# Design review: an antibody against clostridial acyl carrier protein

Target, acyl carrier protein from Clostridia: MFERTVAILADHFDGDASEITRESALVDDLGLSSLEVITIVSEFESEFDIEVPDRVIPTLRTVGDIVDYLEKNAE

Starting Fv, with heavy chain (HC) and light chain (LC) each numbered sequentially: VH: QVQLVQSGAEVKKPGSSVKVSCKASGYTFTYRYINWVRQAPGQGLEWMGRVRFKNGKTDYAEKFKKRVTITADKSTSTAYMELSSLRSEDTAVYYCARLIGTEDGLAYWGQGTLVTVSS VL: EIVLTQSPDFQSVTPKEKVTITCSANSALFFVYWYQQKPDQSPKLWVHGTSNLASGVPSRFSGSGSGTDFTLTINSLEAEDAATYYCHHDWDLPWTFGGGTKVEIK

Here is the predicted structure of the unmutated complex.
């Protein structure tokens, strides 16, 4: 799951995918705006055929938060 | 324990420059951004820009873009903000910060650096 | 550039009364952050994602809102809540803050 998550994030992150860890903060470390995060969540929804409720999106602050959500909710 | 420790207060004349340092300790900031925010006496918070330690990538607020240079030295975990062509309205406390933080880490603000610009 | 307008600029409130602070954006945001700042101190992250209290923030605080209008509420004001509160966004660069709302104990 982590590798697939990083692959999607790497298309939006101006840096190397190898720099991304579970602890990477989406905004403060990867430099993403919250607008960009919402766009990326839409890509996760499509890739994993899931819905991410609006109330959940603000709780996704690190790469690890995304991975944990996907592992729990994607089948 | 992550700390952002800033250089001391400065008094400057109009037209000069100031360079404020911000040393990160207790954590490696190689892949992280550090923000600079200022606050004039009795006024609100004003975002100036940010820098990423790994590659020196910067983003600046348009208001400061022509006068501010934000840099990072990853070998010393130290970020710098230099403001040129100082005016009296640049009198403010200058903060370095991680604005949002992570689940285990709070947002970290430096203690602030007072820069006074007086004739 | 996104402008955050806070209201009121200043409130003097009797202890135990409710405080309401508003933050209006000039374009729609998904969420905001709130910071608390006391005199001569650095700001502290108080609320993230509109409604999520930062660690150690008392449950008498709550955040709400969507679109362009966001609210920070103090249910029953305590003396230690006297401070200036700022809303903030990371929707699109540049980041900006609201002008602040100063809350005092009457």
């Amino acid at each position: 799951m982590f590798e697939r998550t990083v692959a999607i994030l790497a298309d939006h992150f101006d840096g190397d995918a190898s720099e991304i860890t579970r602890e990477s903060a989406l905004v403060d470390d990867l430099g993403l705006s919250s607008l960009e995060v919402i766009t990326i969540v839409s890509e996760f929804e499509s890739e994993f055929d899931i819905e991410v409720p609006d109330r959940v999106i603000p709780t996704l602050r690190t790469v690890g938060d995304i991975v944990d959500y996907l592992e729990k909710n994607a089948e | 324990q992550v700390q952002l420790v800033q250089s001391g207060a400065e008094v400057k004349k109009p037209g000069s420059s100031v360079k404020v340092s911000c040393k990160a300790s207790g954590y490696t900031f190689t892949y992280r951004y550090i923000n600079w925010v200022r606050q004039a006496p009795g006024q609100g918070l004003e975002w100036m820009g940010r820098v990423r330690f790994k590659n020196g990538k910067t983003d600046y607020a348009e208001k400061f873009k022509k006068r501010v240079t934000i840099t990072a030295d990853k070998s010393t975990s130290t970020a710098y903000m230099e403001l040129s062509s100082l005016r009296s309205e640049d009198t403010a406390v200058y903060y370095c910060a991680r604005l949002i933080g992570t689940e285990d880490g709070l947002a970290y603000w430096g203690q602030g650096t007072l820069v006074t610009v007086s004739s | 550039e996104i402008v955050l307008t806070q209201s009121p600029d200043f409130q003097s409130v009797t202890p135990k009364e409710k405080v309401t602070i508003t933050c209006s954006a000039n374009s729609a945001l998904f969420f905001v952050y709130w910071y608390q700042q006391k005199p001569d101190q650095s700001p502290k992250l108080w609320v993230h994602g509109t409604s999520n209290l930062a660690s150690g923030v008392p449950s008498r605080f709550s955040g709400s809102g969507s679109g362009t209008d966001f609210t920070l509420t103090i249910n029953s004001l305590e003396a230690e809540d006297a401070a200036t509160y700022y809303c903030h966004h990371d929707w699109d660069l540049p980041w900006t803050f609201g002008g602040g709302t100063k809350v005092e104990i009457k």

All structures and binding changes here were predicted by computation, not observed in experiments.

## CDR-H1 and target Asp28 to Gly31

HC Y33N replaced a tyrosine that packed against target Asp28, Asp29 and Gly31 and shared a backbone hydrogen bond with Asp28. The mutation greatly weakened predicted binding. No reliable pose emerged, probably because asparagine could not fill the ring's space.

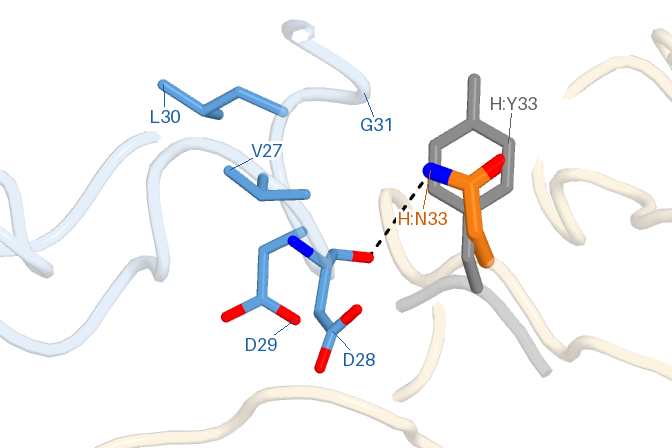
HC Y33N near target Asp28 and Gly31, with the old side chain gray, the new one orange and target residues blue. Here and below, any dashes link polar atoms that lie close in one sampled model; a bond that most other predictions lack is treated as absent in the text.

HC F29Y and R32E changed a phenylalanine without steady target contact and an arginine salt-bridged to target Asp29. The variant was expected to surpass the starting design and became the parent. HC Tyr29 stayed clear, HC Glu32 only grazed the target, and HC Ile100 shifted its packing from target Val27 to Asp28. These contacts did not explain the gain.

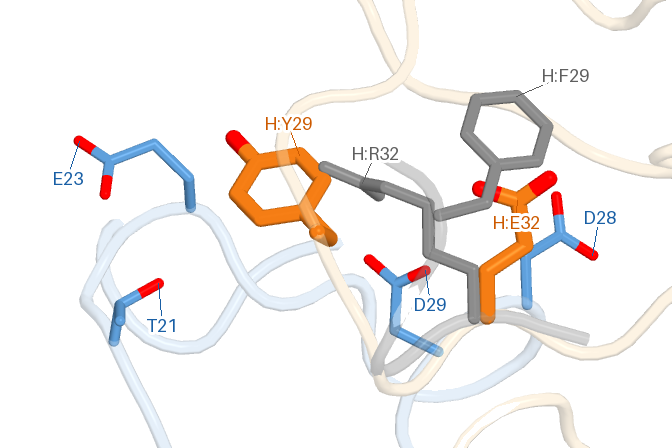
HC F29Y and R32E with target Asp28 and Asp29.

## CDR-L2 and the CDR3 loops

LC G49Y added a ring where glycine had brushed target Pro58. When it was introduced, modelled binding declined sharply. The tyrosine packed against target Pro58 and Arg61, but HC Arg98, Ile100 and Thr102 lost contacts with target Asp29, Arg61 and Thr62, respectively. The added bulk probably displaced CDR-H3.

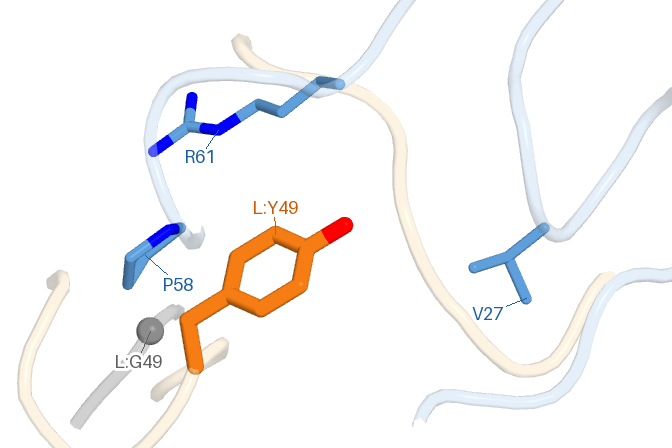
LC G49Y near target Pro58 and Arg61.

HC R98Q and LC D90Q replaced an arginine salt-bridged to target Asp28 and Asp29 and an aspartate hydrogen-bonded to target Ser34. The pair was a major downgrade to predicted binding. The model could not place the variant confidently; losing either polar anchor might have been responsible.

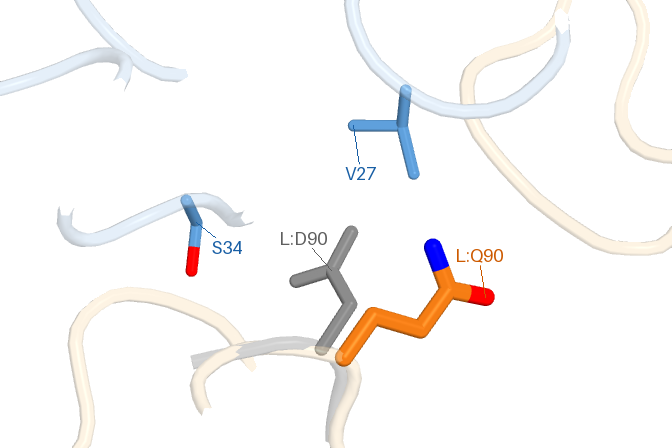
LC D90Q, laid onto the parent's pose, near target Val27 and Ser34.

## CDR-H1 and CDR-H2

HC Y29N and N55E changed a tyrosine with no steady target contact and an asparagine that grazed target Asp14. The computed hold on the target was tighter, and this variant became the parent. HC Asn29 hydrogen-bonded to target Asp29, while HC Glu55 made no lasting contact. HC Tyr31 gained contacts with target Phe13 and Asp16, and HC Lys57 formed a salt bridge with target Asp14. The loops may have settled better, though neither mutation could be credited alone.

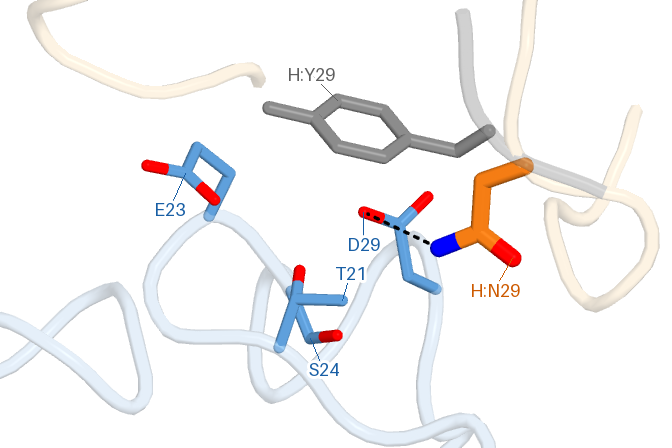
HC Y29N near target Ser24 and Asp29.

HC Y33H and LC N52Q altered the tyrosine over target Gly31 and an asparagine skimming target Pro58. Their predicted effect, judged against the parent, was a reduction in binding. Histidine hydrogen-bonded to the backbone of target Asp28 but lost the Gly31 packing, while glutamine stayed peripheral. The smaller ring was the likelier cause.

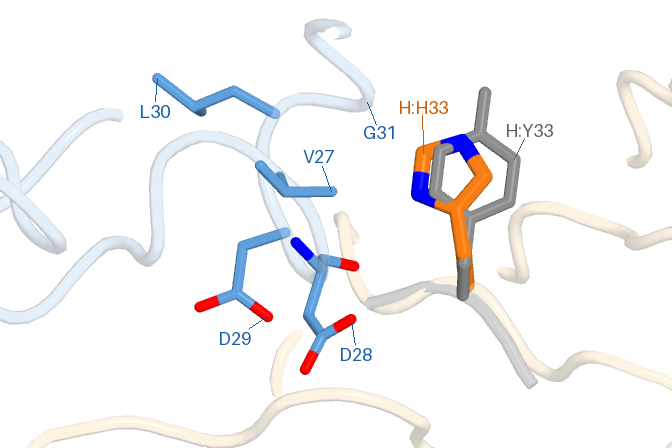
HC Y33H near target Asp28 and Gly31.

HC Y31E and T102I replaced a tyrosine contacting target Phe13, Gly15, Asp16 and Glu19 and a threonine resting on target Ala25 and Thr62. Together they severely weakened predicted binding, leaving no dependable pose. Glutamate may have been repelled by the acidic patch, although the isoleucine could also have contributed.

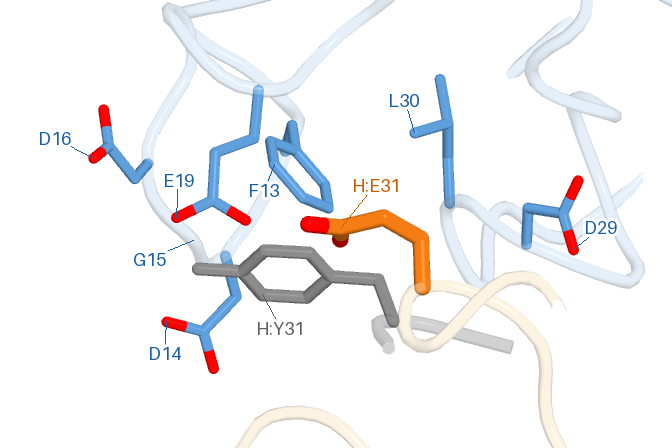
HC Y31E, laid onto the parent's pose, near target Phe13, Asp16 and Glu19.

## CDR-L3 and the aromatic contacts

LC D90S shortened the residue that bonded to target Ser34 through both backbone and side chain. The variant was expected to fall far short of the parent. It found no convincing pose, suggesting that aspartate's reach or charge mattered and a hydroxyl could not substitute.

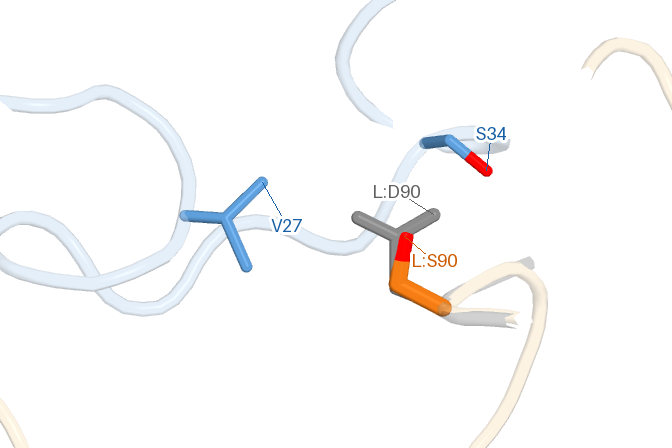
LC D90S, laid onto the parent's pose, near target Val27 and Ser34.

HC Y31F and R50P removed a tyrosine hydroxyl and an arginine, from residues that hydrogen-bonded to the backbone of target Asp16 and Gly31, respectively. With both introduced, computed binding declined steeply, and no pose was trustworthy. Either lost bond could have mattered, and proline may also have distorted its strand.

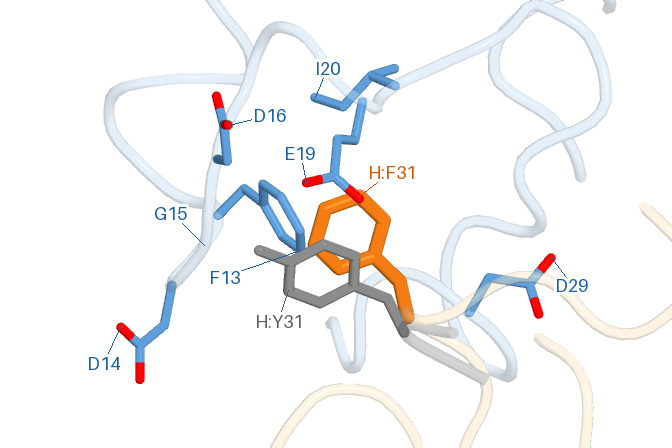
HC Y31F, laid onto the parent's pose, near target Phe13, Asp16 and Glu19.

LC W95F shrank the ring lying against target Ser33. It was a downgrade to predicted binding. Phenylalanine kept that contact, while HC Asn29 lost its packing on target Asp29 and HC Arg52 gained a salt bridge to target Asp14. Tryptophan's broader ring perhaps supported the interface better.

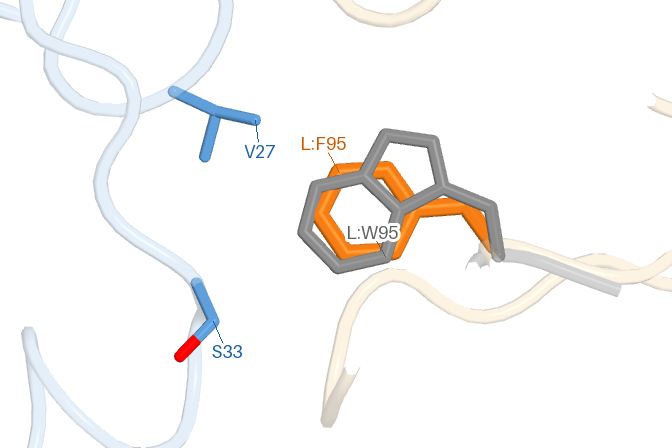
LC W95F near target Ser33.

HC Y33N and LC F30R replaced the tyrosine over target Gly31 and a phenylalanine packed against target Ile38, Asp54 and Ile57. The modelled hold was much looser, with no reliable pose. Y33N alone had done the same earlier, so the arginine's effect remained unknown.

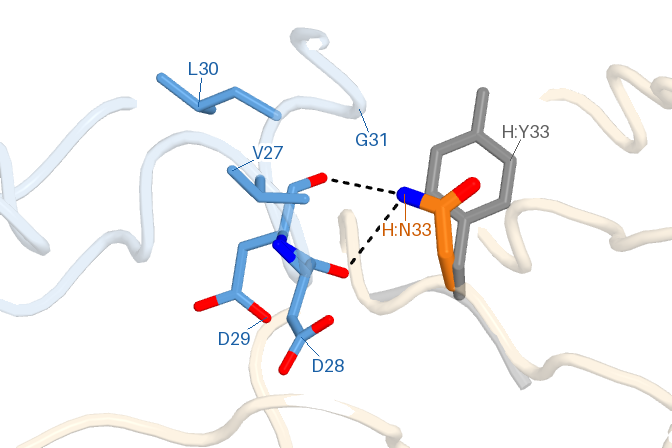
HC Y33N near target Asp28 and Gly31.

## CDR-H3 and the neighboring HC loops

HC G101A added a methyl group where the backbone hydrogen-bonded to target Asp28 and Arg61. The predicted effect was a large reduction in binding. Alanine kept only the Arg61 bond; HC Arg98 lost its salt bridge to target Asp28, and HC Ile100 its bond to target Arg61. The loop probably needed glycine's small size or conformational freedom.

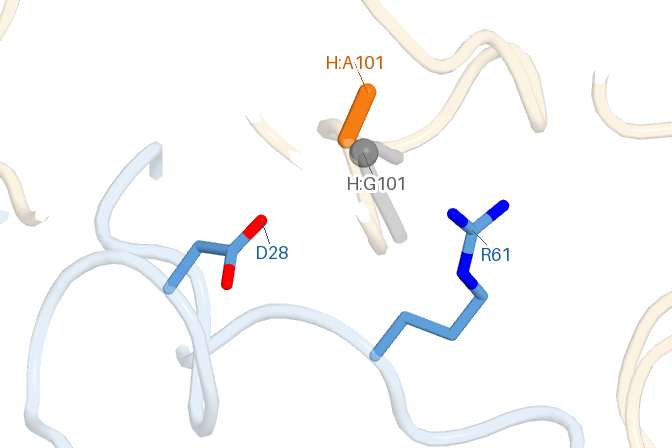
HC G101A with target Asp28 and Arg61.

HC N29F and I100D changed an asparagine bonded to target Asp29 and an isoleucine that packed on target Asp28 and made backbone bonds to Asp28 and Arg61. The pair greatly weakened predicted binding, and the pose became uncertain. Since the starting design had accommodated HC Phe29, the new carboxylate beside target Asp28 was the stronger suspect.

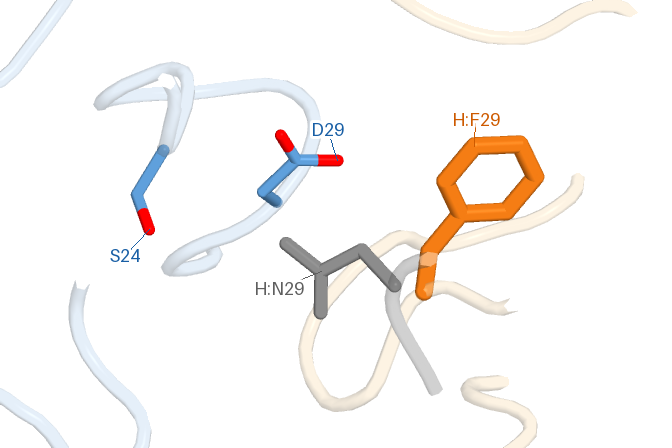
HC N29F, laid onto the parent's pose, near target Ser24 and Asp29.

HC R52L replaced an arginine hydrogen-bonded to the backbone of target Asp14. The variant was expected to bind better than the parent and took its place. Leucine only brushed target Asp29, but HC Glu32, Tyr33 and Arg50 gained packing on target Asp29, Leu30 and Gly31, respectively, while HC Asn29 lost its packing. The shorter side chain may have let its neighbors approach more closely.

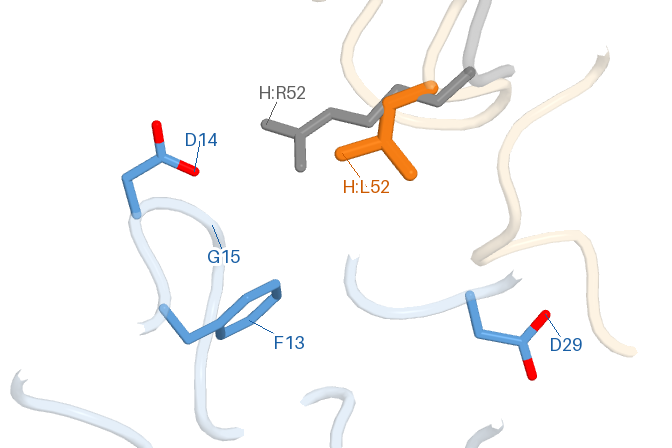
HC R52L near target Phe13, Asp14 and Asp29.

HC E32R and L52R restored two starting arginines, replacing a glutamate packed against target Asp29 and the leucine that grazed it. With these introduced, predicted binding fell sharply. The salt bridge to target Asp29 and the bond to target Asp14 returned, but packing on target Leu30 and Gly31 loosened. Close fit apparently counted for more here than complementary charge.

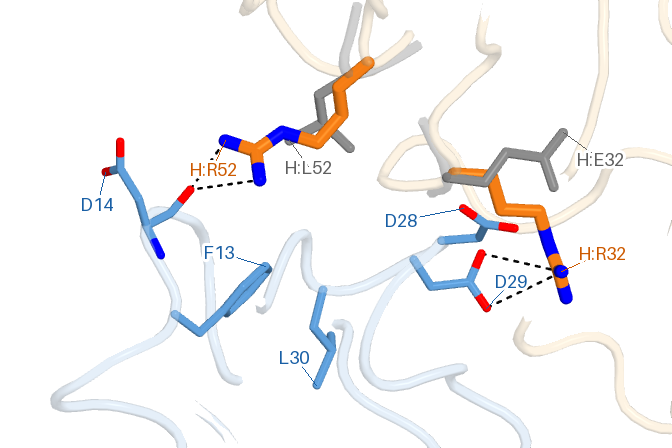
HC E32R and L52R near target Asp14, Asp29 and Leu30.

## CDR-L1

LC L29V trimmed a leucine with no steady target contact. It was roughly neutral for predicted binding and was not carried forward. Valine grazed target Ser34 and LC Phe30 lost its packing on target Pro58, apparently at little cost.

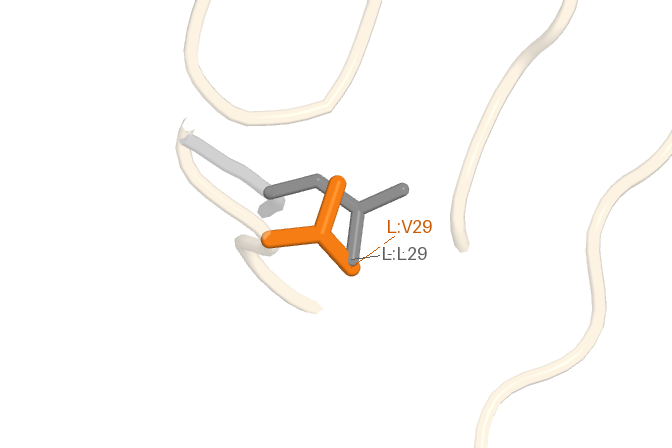
LC L29V, with no target residue close enough to be drawn.

LC F30Y and D90H changed the phenylalanine against target Ile38, Asp54, Ile57 and Pro58 and the aspartate contacting target Val27 and Ser34. The computed hold was far looser, and no credible pose remained. Given the D90S result, losing aspartate may have sufficed, leaving the tyrosine's effect unresolved.

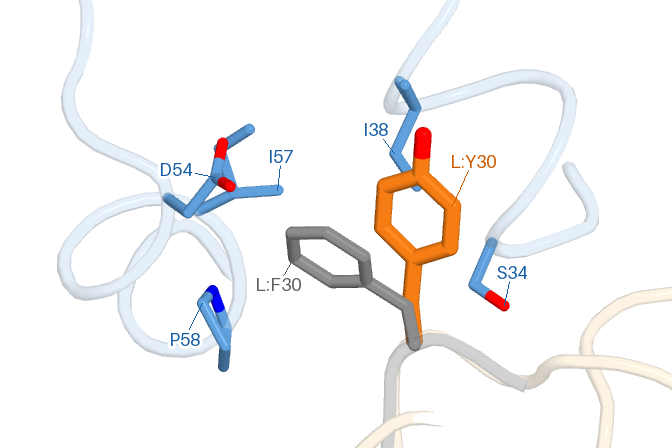
LC F30Y, laid onto the parent's pose, near target Ile38, Asp54, Ile57 and Pro58.

## What the predictions favor

The best design came from the R52L variant and carried HC F29N, R32E, R52L and N55E. It had a confidently modelled interface and was predicted to bind far better than the start.

Final design: VH: QVQLVQSGAEVKKPGSSVKVSCKASGYTNTYEYINWVRQAPGQGLEWMGRVLFKEGKTDYAEKFKKRVTITADKSTSTAYMELSSLRSEDTAVYYCARLIGTEDGLAYWGQGTLVTVSS VL: EIVLTQSPDFQSVTPKEKVTITCSANSALFFVYWYQQKPDQSPKLWVHGTSNLASGVPSRFSGSGSGTDFTLTINSLEAEDAATYYCHHDWDLPWTFGGGTKVEIK

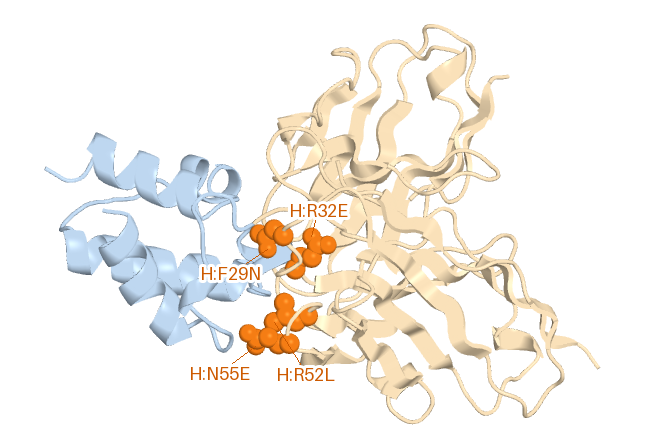
The final complex, with the target pale blue, the binder pale orange and side chains differing from the start as orange spheres.

The predictions favored a close fit around target Asp28 to Gly31: a large ring at HC Tyr33, a positive charge at HC Arg98, and an intact backbone at HC Ile100 and Gly101, which also held target Arg61. Target Ser33 and Ser34 were best served by LC Trp95 and Asp90. LC Phe30 and Trp91 covered the hydrophobic surface around target Ile38, while HC Tyr31 and Arg50 bonded to the target's backbone, though none of these was tested alone.

The results argued against shrinking HC Tyr33 or LC Trp95, replacing LC Asp90, or enlarging HC Gly101 or LC Gly49. Despite the target's acidity, more positive charge was not always better: the predictions favored leucine over arginine at HC 52 and, less conclusively, glutamate over arginine at HC 32.